Researcher: A phenylalanine sits on a helix rich in lysine and arginine at this site on the Bacteroidales ribonuclease P protein component. Our binder is a nanobody, numbered sequentially like the target.

Target: MPASNKLSFRKEERLCSRKLIDKLFCGGVSRSMTAFPLRAIYLLIEEGTGGGKVQVLVSVPKKQLKLAVKRNRVKRQVREAYRRNKQILFDKLTPQKQLLIAFIWIDNQLHDSTNVQSKVVNLLNRIAERL

Starting binder: QVQLVESGGGVVQAGGSLRLSCAASGSDFSKYVVAWYRQAPGNVRRLVAAISSDGDDTNYEDSVRGRFTISRDNAENTVSLQMNSLKPEDTAIYYCNVRFYSPEDDSLYDSWGQGTQVTVSS

Modelled complex:
Amino acid sequence: MPASNKLSFRKEERLCSRKLIDKLFCGGVSRSMTAFPLRAIYLLIEEGTGGGKVQVLVSVPKKQLKLAVKRNRVKRQVREAYRRNKQILFDKLTPQKQLLIAFIWIDNQLHDSTNVQSKVVNLLNRIAERL
Amino acid sequence: QVQLVESGGGVVQAGGSLRLSCAASGSDFSKYVVAWYRQAPGNVRRLVAAISSDGDDTNYEDSVRGRFTISRDNAENTVSLQMNSLKPEDTAIYYCNVRFYSPEDDSLYDSWGQGTQVTVSS
Repeated sequence: MPASNKLSFRKEERLCSRKLIDKLFCGGVSRSMTAFPLRAIYLLIEEGTGGGKVQVLVSVPKKQLKLAVKRNRVKRQVREAYRRNKQILFDKLTPQKQLLIAFIWIDNQLHDSTNVQSKVVNLLNRIAERL
Repeated sequence: QVQLVESGGGVVQAGGSLRLSCAASGSDFSKYVVAWYRQAPGNVRRLVAAISSDGDDTNYEDSVRGRFTISRDNAENTVSLQMNSLKPEDTAIYYCNVRFYSPEDDSLYDSWGQGTQVTVSS
């Protein structure tokens, strides 16, 4: 079988399951951290629930950015930053675990791609330290 | 906008029981993950129990496992926390919290009640 592209962001890496989203947002076991303009919420779970080793949701609320073109730009920026840097997480994950992450935009303005990438990398390193 | 009302708090002797209720208005409660949190004086707000939107998954803080039971009645649009074998260390303000990720809005909705006091005396 061909190996997965390590820099890709495949459909199985997208967090879409309602049951997994419910688990991520049940407090007490999820962890939260901020690198403005992003907040990350993450949860480590046992493998066997389906989907990829790391599943990611990017949230850009309409109340923060009203124009869809701006929200889509932020989503692309965050997804690109994740795609390029996700190996930080994979180096630390054990075979029996899966990781769920939500990246949440918490500002009402756009930021340039260099700043977004810096903050995603900051969050990924901090998450990896706790795996 | 979801508005939450907690009820059922009060003063009770150690070993006693209380049942807290969280009722929602203005929205379909069955779509939310619902949780109870508590905050003792001088401490941060901590999770007590949570229940998934369909009711199939529950989670409890270790110190309340076996004593507290979270349940939901989606027909009545309510979530309850049955608290048995209460201890003085259970004394806190208890808050109902709801969370819902809306794919239509790409938004995380998070709402809190105003809290209800539970006091457990020796």

Modeller: That is the target's F25. Nothing here is measured in a lab: structures and outcomes alike are computed.

Researcher: In the binder's CDR3, Y101 lies against target I21 and L57, and L108 against target F25 and I104. With Y101K and L108W, is the design expected to keep, gain or lose binding?

Modeller: It is likely to lose a great deal, and no reliable pose emerges. A charge on a hydrophobic patch or an oversized ring could each be responsible.

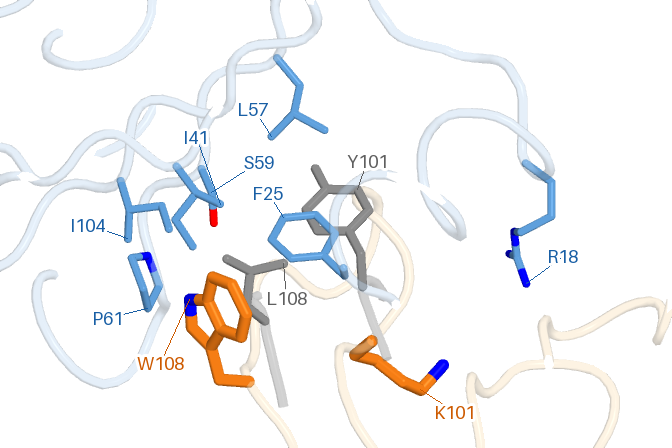
Y101K and L108W near target F25, L57 and I104, with old side chains gray, new ones orange and target residues blue. Only one of the repeated predictions is pictured each time, with dashes for its possible hydrogen bonds; only those that persist from model to model count as bonds in the text.

Researcher: Next come D54S, D106S and L108P. CDR2's D54 pairs with target K19, CDR3's D106 with target K75, and L108 covers F25. Is predicted binding poorer or stronger than the incumbent's?

Modeller: Poorer, with an uncertain pose. Serine cannot form either salt bridge, and proline constrains the loop, so any of the three may contribute.

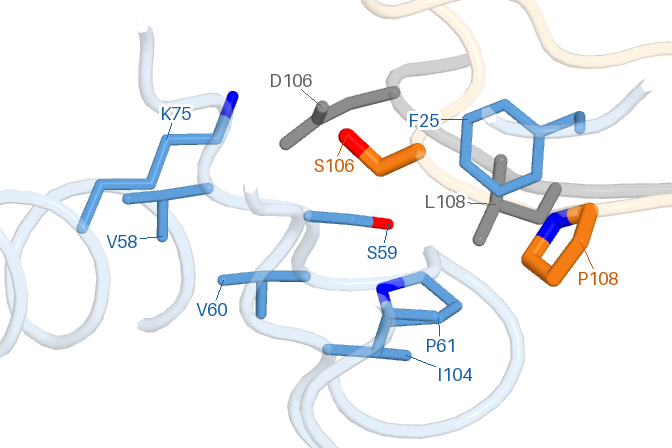
D106S and L108P near target F25, V60 and K75.

Researcher: Would Y101F and D106M, replacing the tyrosine at target I21 and the acid at target K75, improve our predicted hit?

Modeller: No, a setback, again without a trustworthy pose. Losing the hydroxyl, the negative charge or both may matter.

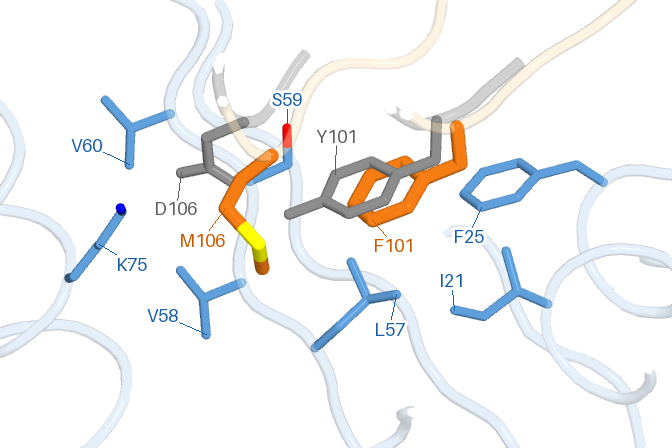
Y101F and D106M near target I21, L57 and K75.

Researcher: Do K31R, D56E and P103E improve predicted affinity? CDR1's K31 has no stable contact, CDR2's D56 pairs with target K19, and CDR3's P103 grazes target R18.

Modeller: No, it is about steady. E56 keeps the salt bridge, while R31 and E103 only brush target R18 and C16. The interface chemistry changes little, and the starting design stays.

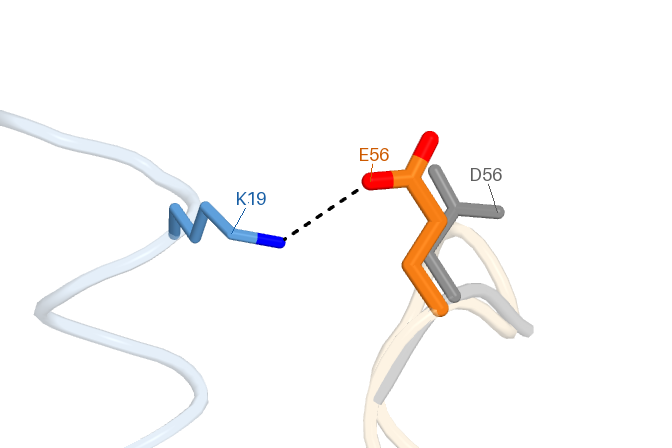
D56E beside target K19.

Researcher: In CDR3, F100 grazes target R18, D106 pairs with K75, and L108 covers F25 and I104. Is predicted binding preserved, improved or reduced following F100K, D106E and L108I?

Modeller: Improved, so all three carry forward. The pose shifts. E106 keeps the K75 bridge and adds hydrogen bonds to target S59 and V60, I108 stays against F25, and K100 skims target C26. Binder Y101 also reaches F25. Glutamate's extra reach may help, though no edit is isolated.

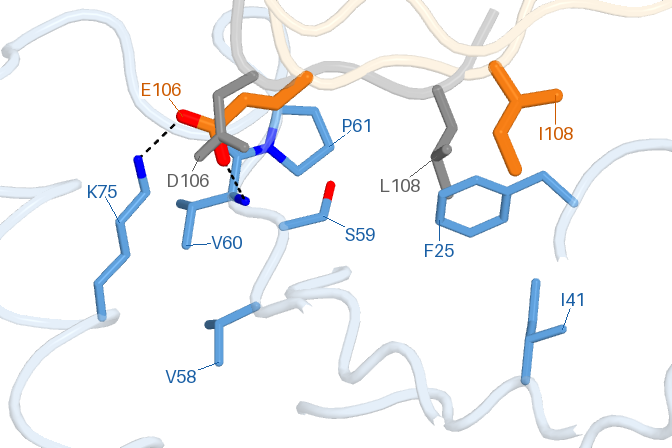
D106E and L108I near target F25, S59, V60 and K75.

Researcher: Are K31R and N59G expected to keep, gain or lose binding? Binder K31 has no steady partner, and CDR2's N59 brushes target G27 and V29.

Modeller: They are likely to keep it, leaving the incumbent in place. R31 grazes target R18 and G59 grazes target C26. The pose moves, and contacts gained seem to offset those lost.

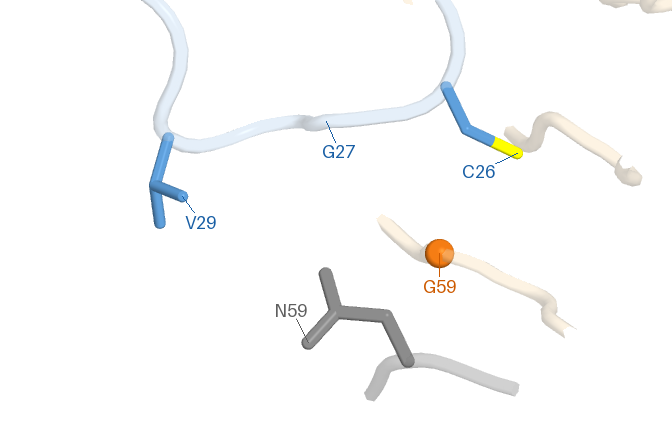
N59G near target C26, G27 and V29.

Researcher: D56E and I108F alter the binder's bridge to K19 and its contact with F25. Is predicted binding poorer or stronger?

Modeller: Much poorer. F108 meets target F25, I104 and S59, but the pose shifts, E56 loses K19, and CDR3 loses hydrogen bonds to target K62. Since D56E was tolerated in another combination, I suspect the bulky ring.

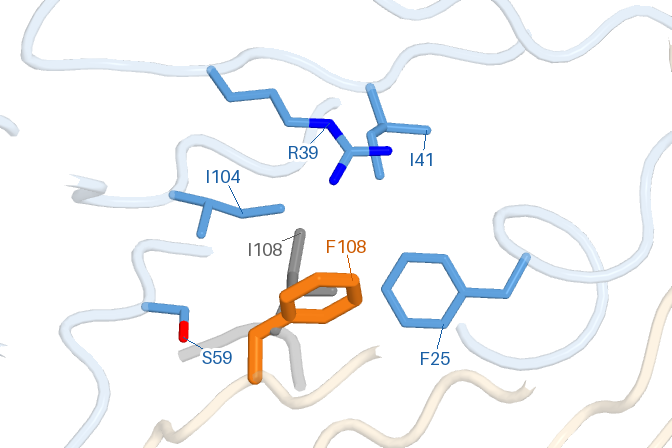
I108F near target F25, S59 and I104, with the old binder laid onto the new pose.

Researcher: Would P103L and E104D improve our predicted hit? Binder P103 has no stable contact, and E104's backbone hydrogen-bonds to target K62.

Modeller: Yes, an improvement, and both are kept. L103 rests against target C16, while D104 has no steady partner. As the pose shifts, binder V33, A50 and S52 settle against the helix at F25, C26 and D22. Leucine's added hydrophobic contact is a plausible cause.

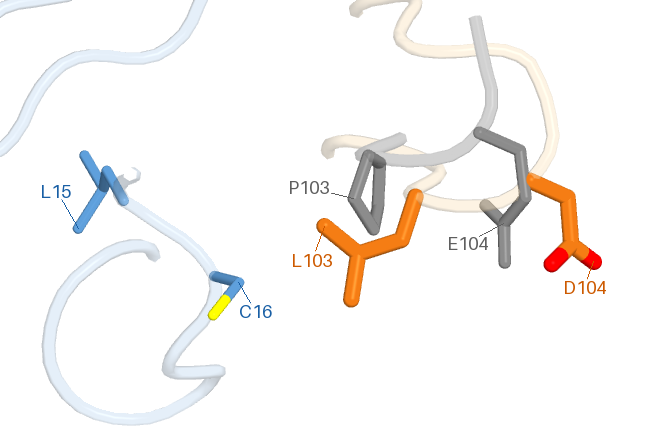
P103L and E104D near target L15 and C16, with the old binder laid onto the new pose.

Researcher: CDR3's R99 leans on F25. Y101 now touches I21, F25 and L57 and hydrogen-bonds to target V58's backbone. Do R99F and Y101R improve predicted affinity?

Modeller: No, it drops sharply, with no dependable pose. Arginine probably suits that hydrophobic patch poorly, especially on a positively charged target, though R99F may contribute.

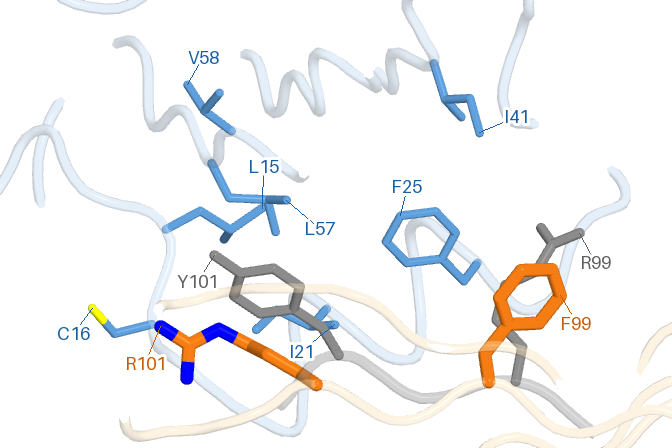
R99F and Y101R near target I21, F25 and L57.

Researcher: CDR2's S53 hydrogen-bonds to target D22, and Y101 fills that patch. Is predicted binding preserved, improved or reduced following S53Y and Y101G?

Modeller: Greatly reduced, and the pose is unresolved. Glycine would leave the patch uncovered, while tyrosine may be too large for serine's place.

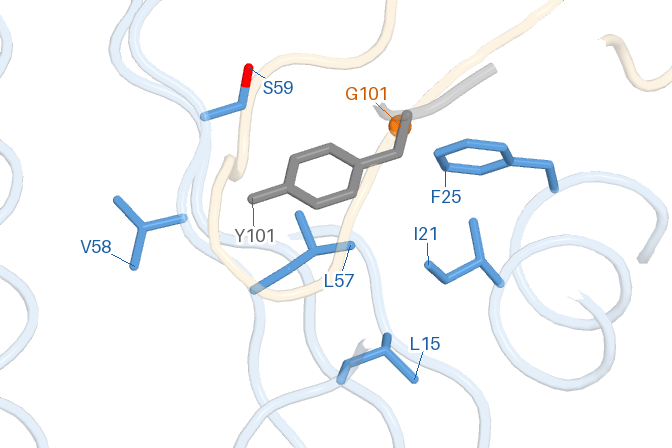
Y101G near target I21, F25 and L57, with the variant laid onto the earlier design's pose.

Researcher: Are S52G and Y101S expected to keep, gain or lose binding? Binder S52 sits against target D22, and Y101 spans I21, F25 and L57.

Modeller: They are likely to lose much of it, with no convincing pose. Serine has a hydroxyl but presumably cannot reach V58 or replace the ring. Glycine also trims the surface facing D22.

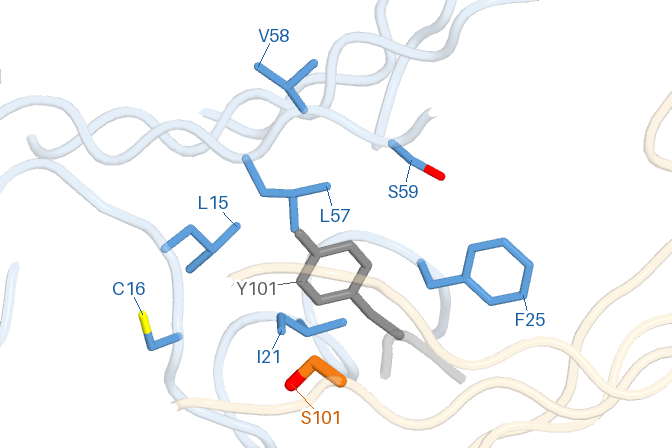
Y101S near target I21, F25, L57 and V58.

Researcher: Y101F and D105W change the tyrosine bonded to V58 and a CDR3 acid whose backbone bonds to K75. Is predicted binding poorer or stronger?

Modeller: Far poorer. F101 keeps I21 and F25 but loses L57 and the V58 bond. W105 lies against K62, and the shifted pose pulls binder V33, A50 and S52 off the helix. The hydroxyl may help position the ring, but tryptophan could also displace the loop.

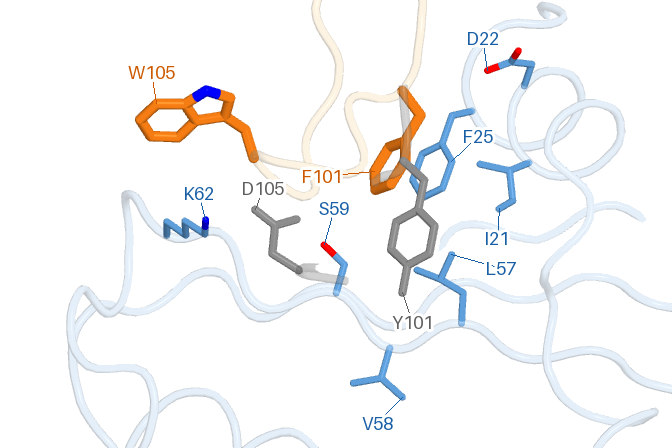
Y101F and D105W near target I21, F25, V58 and K62.

Researcher: Would S102D and D105E improve our predicted hit? Binder S102 has no stable contact, and D105 has that backbone bond to K75.

Modeller: Yes, and this design becomes the incumbent. E105 keeps the bond and adds a salt bridge to target K62, probably through its longer reach. D102 finds no steady partner, although its charge may suit this basic surface.

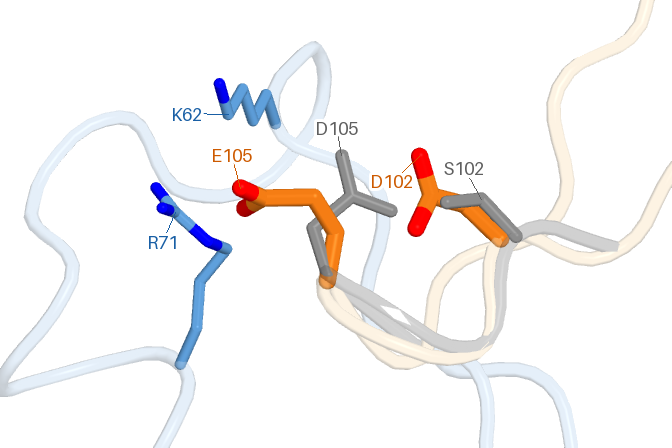
S102D and D105E near target K62 and R71.

Researcher: Do S52Y, D54Y and R99M improve predicted affinity? Binder S52 touches D22, D54 pairs with K19 close to the like-charged D22, and R99 leans on F25.

Modeller: No, it falls steeply. Y52 meets target D22 and K23, and M99 meets F25 and C26, but Y54 only skims D22. Neither position 54 nor 56 still pairs with K19, and binder V33 and A50 lose helix contacts. The rings may crowd CDR2.

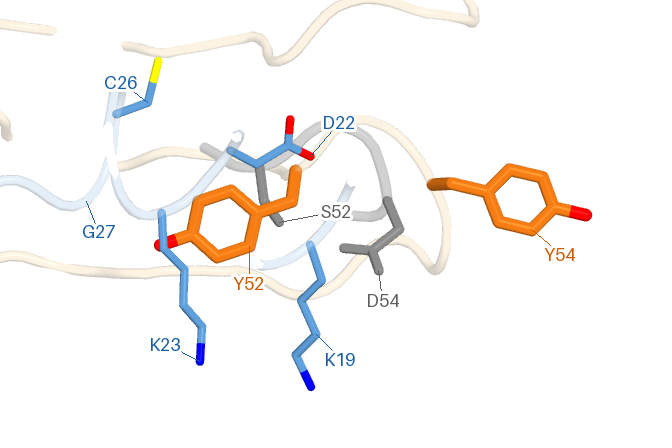
S52Y and D54Y near target K19, D22 and K23.

Researcher: Binder Y101 occupies the hydrophobic patch, and S107 brushes the target from S59 to K62. Is predicted binding preserved, improved or reduced following Y101T and S107T?

Modeller: Heavily reduced, with no credible pose. Threonine is probably too short to replace tyrosine, though the effect of S107T is unknown.

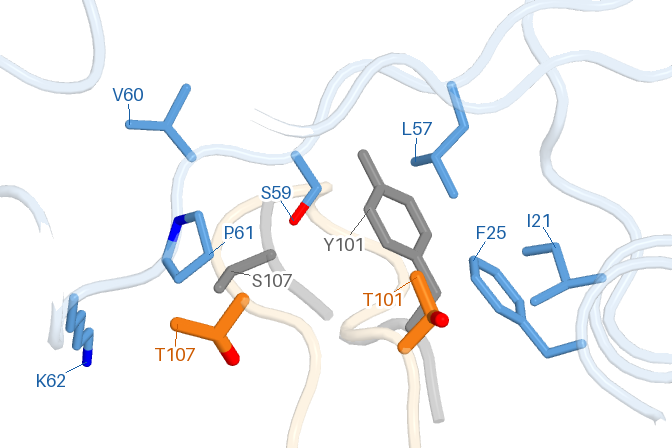
Y101T and S107T near target F25, L57, S59 and P61.

Researcher: Are A50H, D57E and S107G expected to keep, gain or lose binding? In CDR2, A50 touches target C26 and D57 bridges K19 and K23; S107 has only glancing contacts.

Modeller: A large loss is likely. H50 hydrogen-bonds to target G27, E57 keeps only K23, and G107 has no stable contact. The pose shifts, and binder S52 and S53 lose contacts with D22. Histidine may need more room than the helix allows.

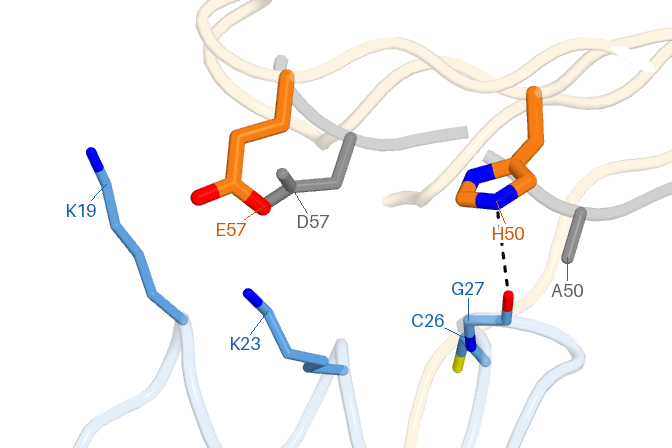
A50H and D57E near target K19, K23, C26 and G27.

Researcher: D56W and E105Y replace the binder acids paired with K19 and K62. Is predicted binding poorer or stronger?

Modeller: Poorer. W56 has no steady partner, Y105 keeps only the backbone bond to K75, and binder D54 also loses K19. The missing salt bridges are the likely reason.

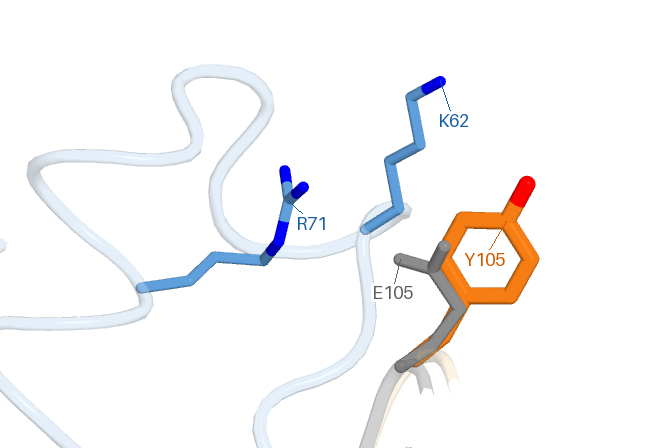
E105Y near target K62 and R71.

Researcher: Would I51W, R99I and I108L improve our predicted hit? CDR2's I51 grazes C26, R99 leans on F25, and I108 contacts target F25, S59 and I104.

Modeller: No, a major setback. I99 and L108 still touch F25, and W51 has no stable contact. Binder V33 and Y101 lose F25, and D57 loses K23. The edited residues' own contacts explain little; the damage may be indirect.

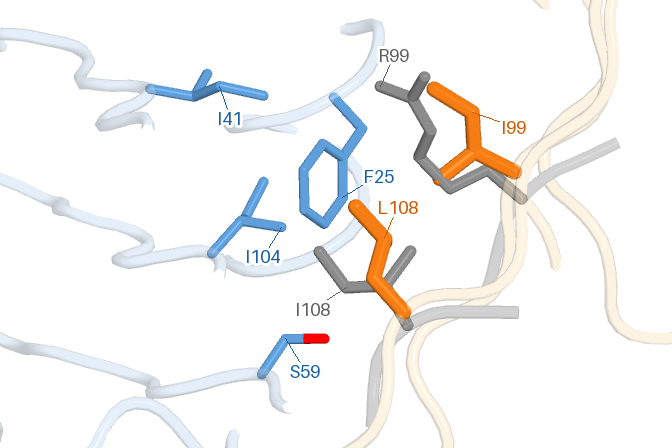
R99I and I108L near target F25, S59 and I104.

Researcher: Which design is best overall, and what does this target want?

Modeller: The one carrying F100K, S102D, P103L, E104D, D105E, D106E and L108I, all in CDR3. Its predicted binding is far better than the start's, and its modelled interface is confident.

Final binder: QVQLVESGGGVVQAGGSLRLSCAASGSDFSKYVVAWYRQAPGNVRRLVAAISSDGDDTNYEDSVRGRFTISRDNAENTVSLQMNSLKPEDTAIYYCNVRKYDLDEESIYDSWGQGTQVTVSS

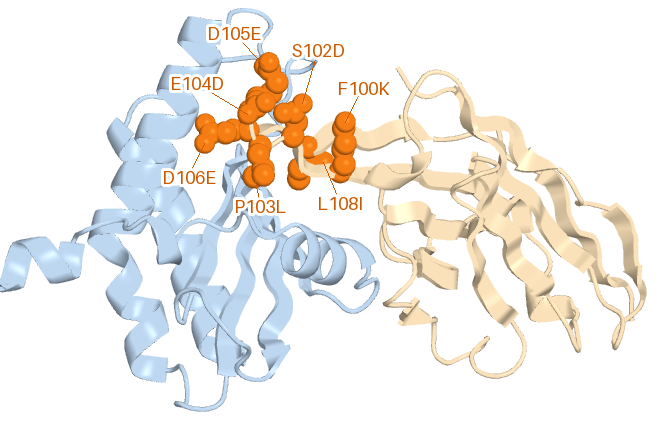
The final complex, target pale blue and binder pale orange, with side chains that differ from the start as orange spheres.

Modeller: The predictions favor a hydrophobic center ringed by acids. Binder V33, R99, Y101 and I108 surround target F25, and L103 adds contact with C16. Tyrosine at 101 offers both a ring and a hydrogen bond to V58. Every design replacing it fares worse, though always alongside another edit.

Around that center, they favor aspartates at binder 54, 56 and 57 facing target K19 and K23, glutamate at 105 for K62, and glutamate at 106 for K75 and R79. Small residues suit binder 50, 52 and 53, against target C26 and D22. They argue against removing those acids, putting bulky rings into CDR2 or position 108, or placing a positive charge at 101.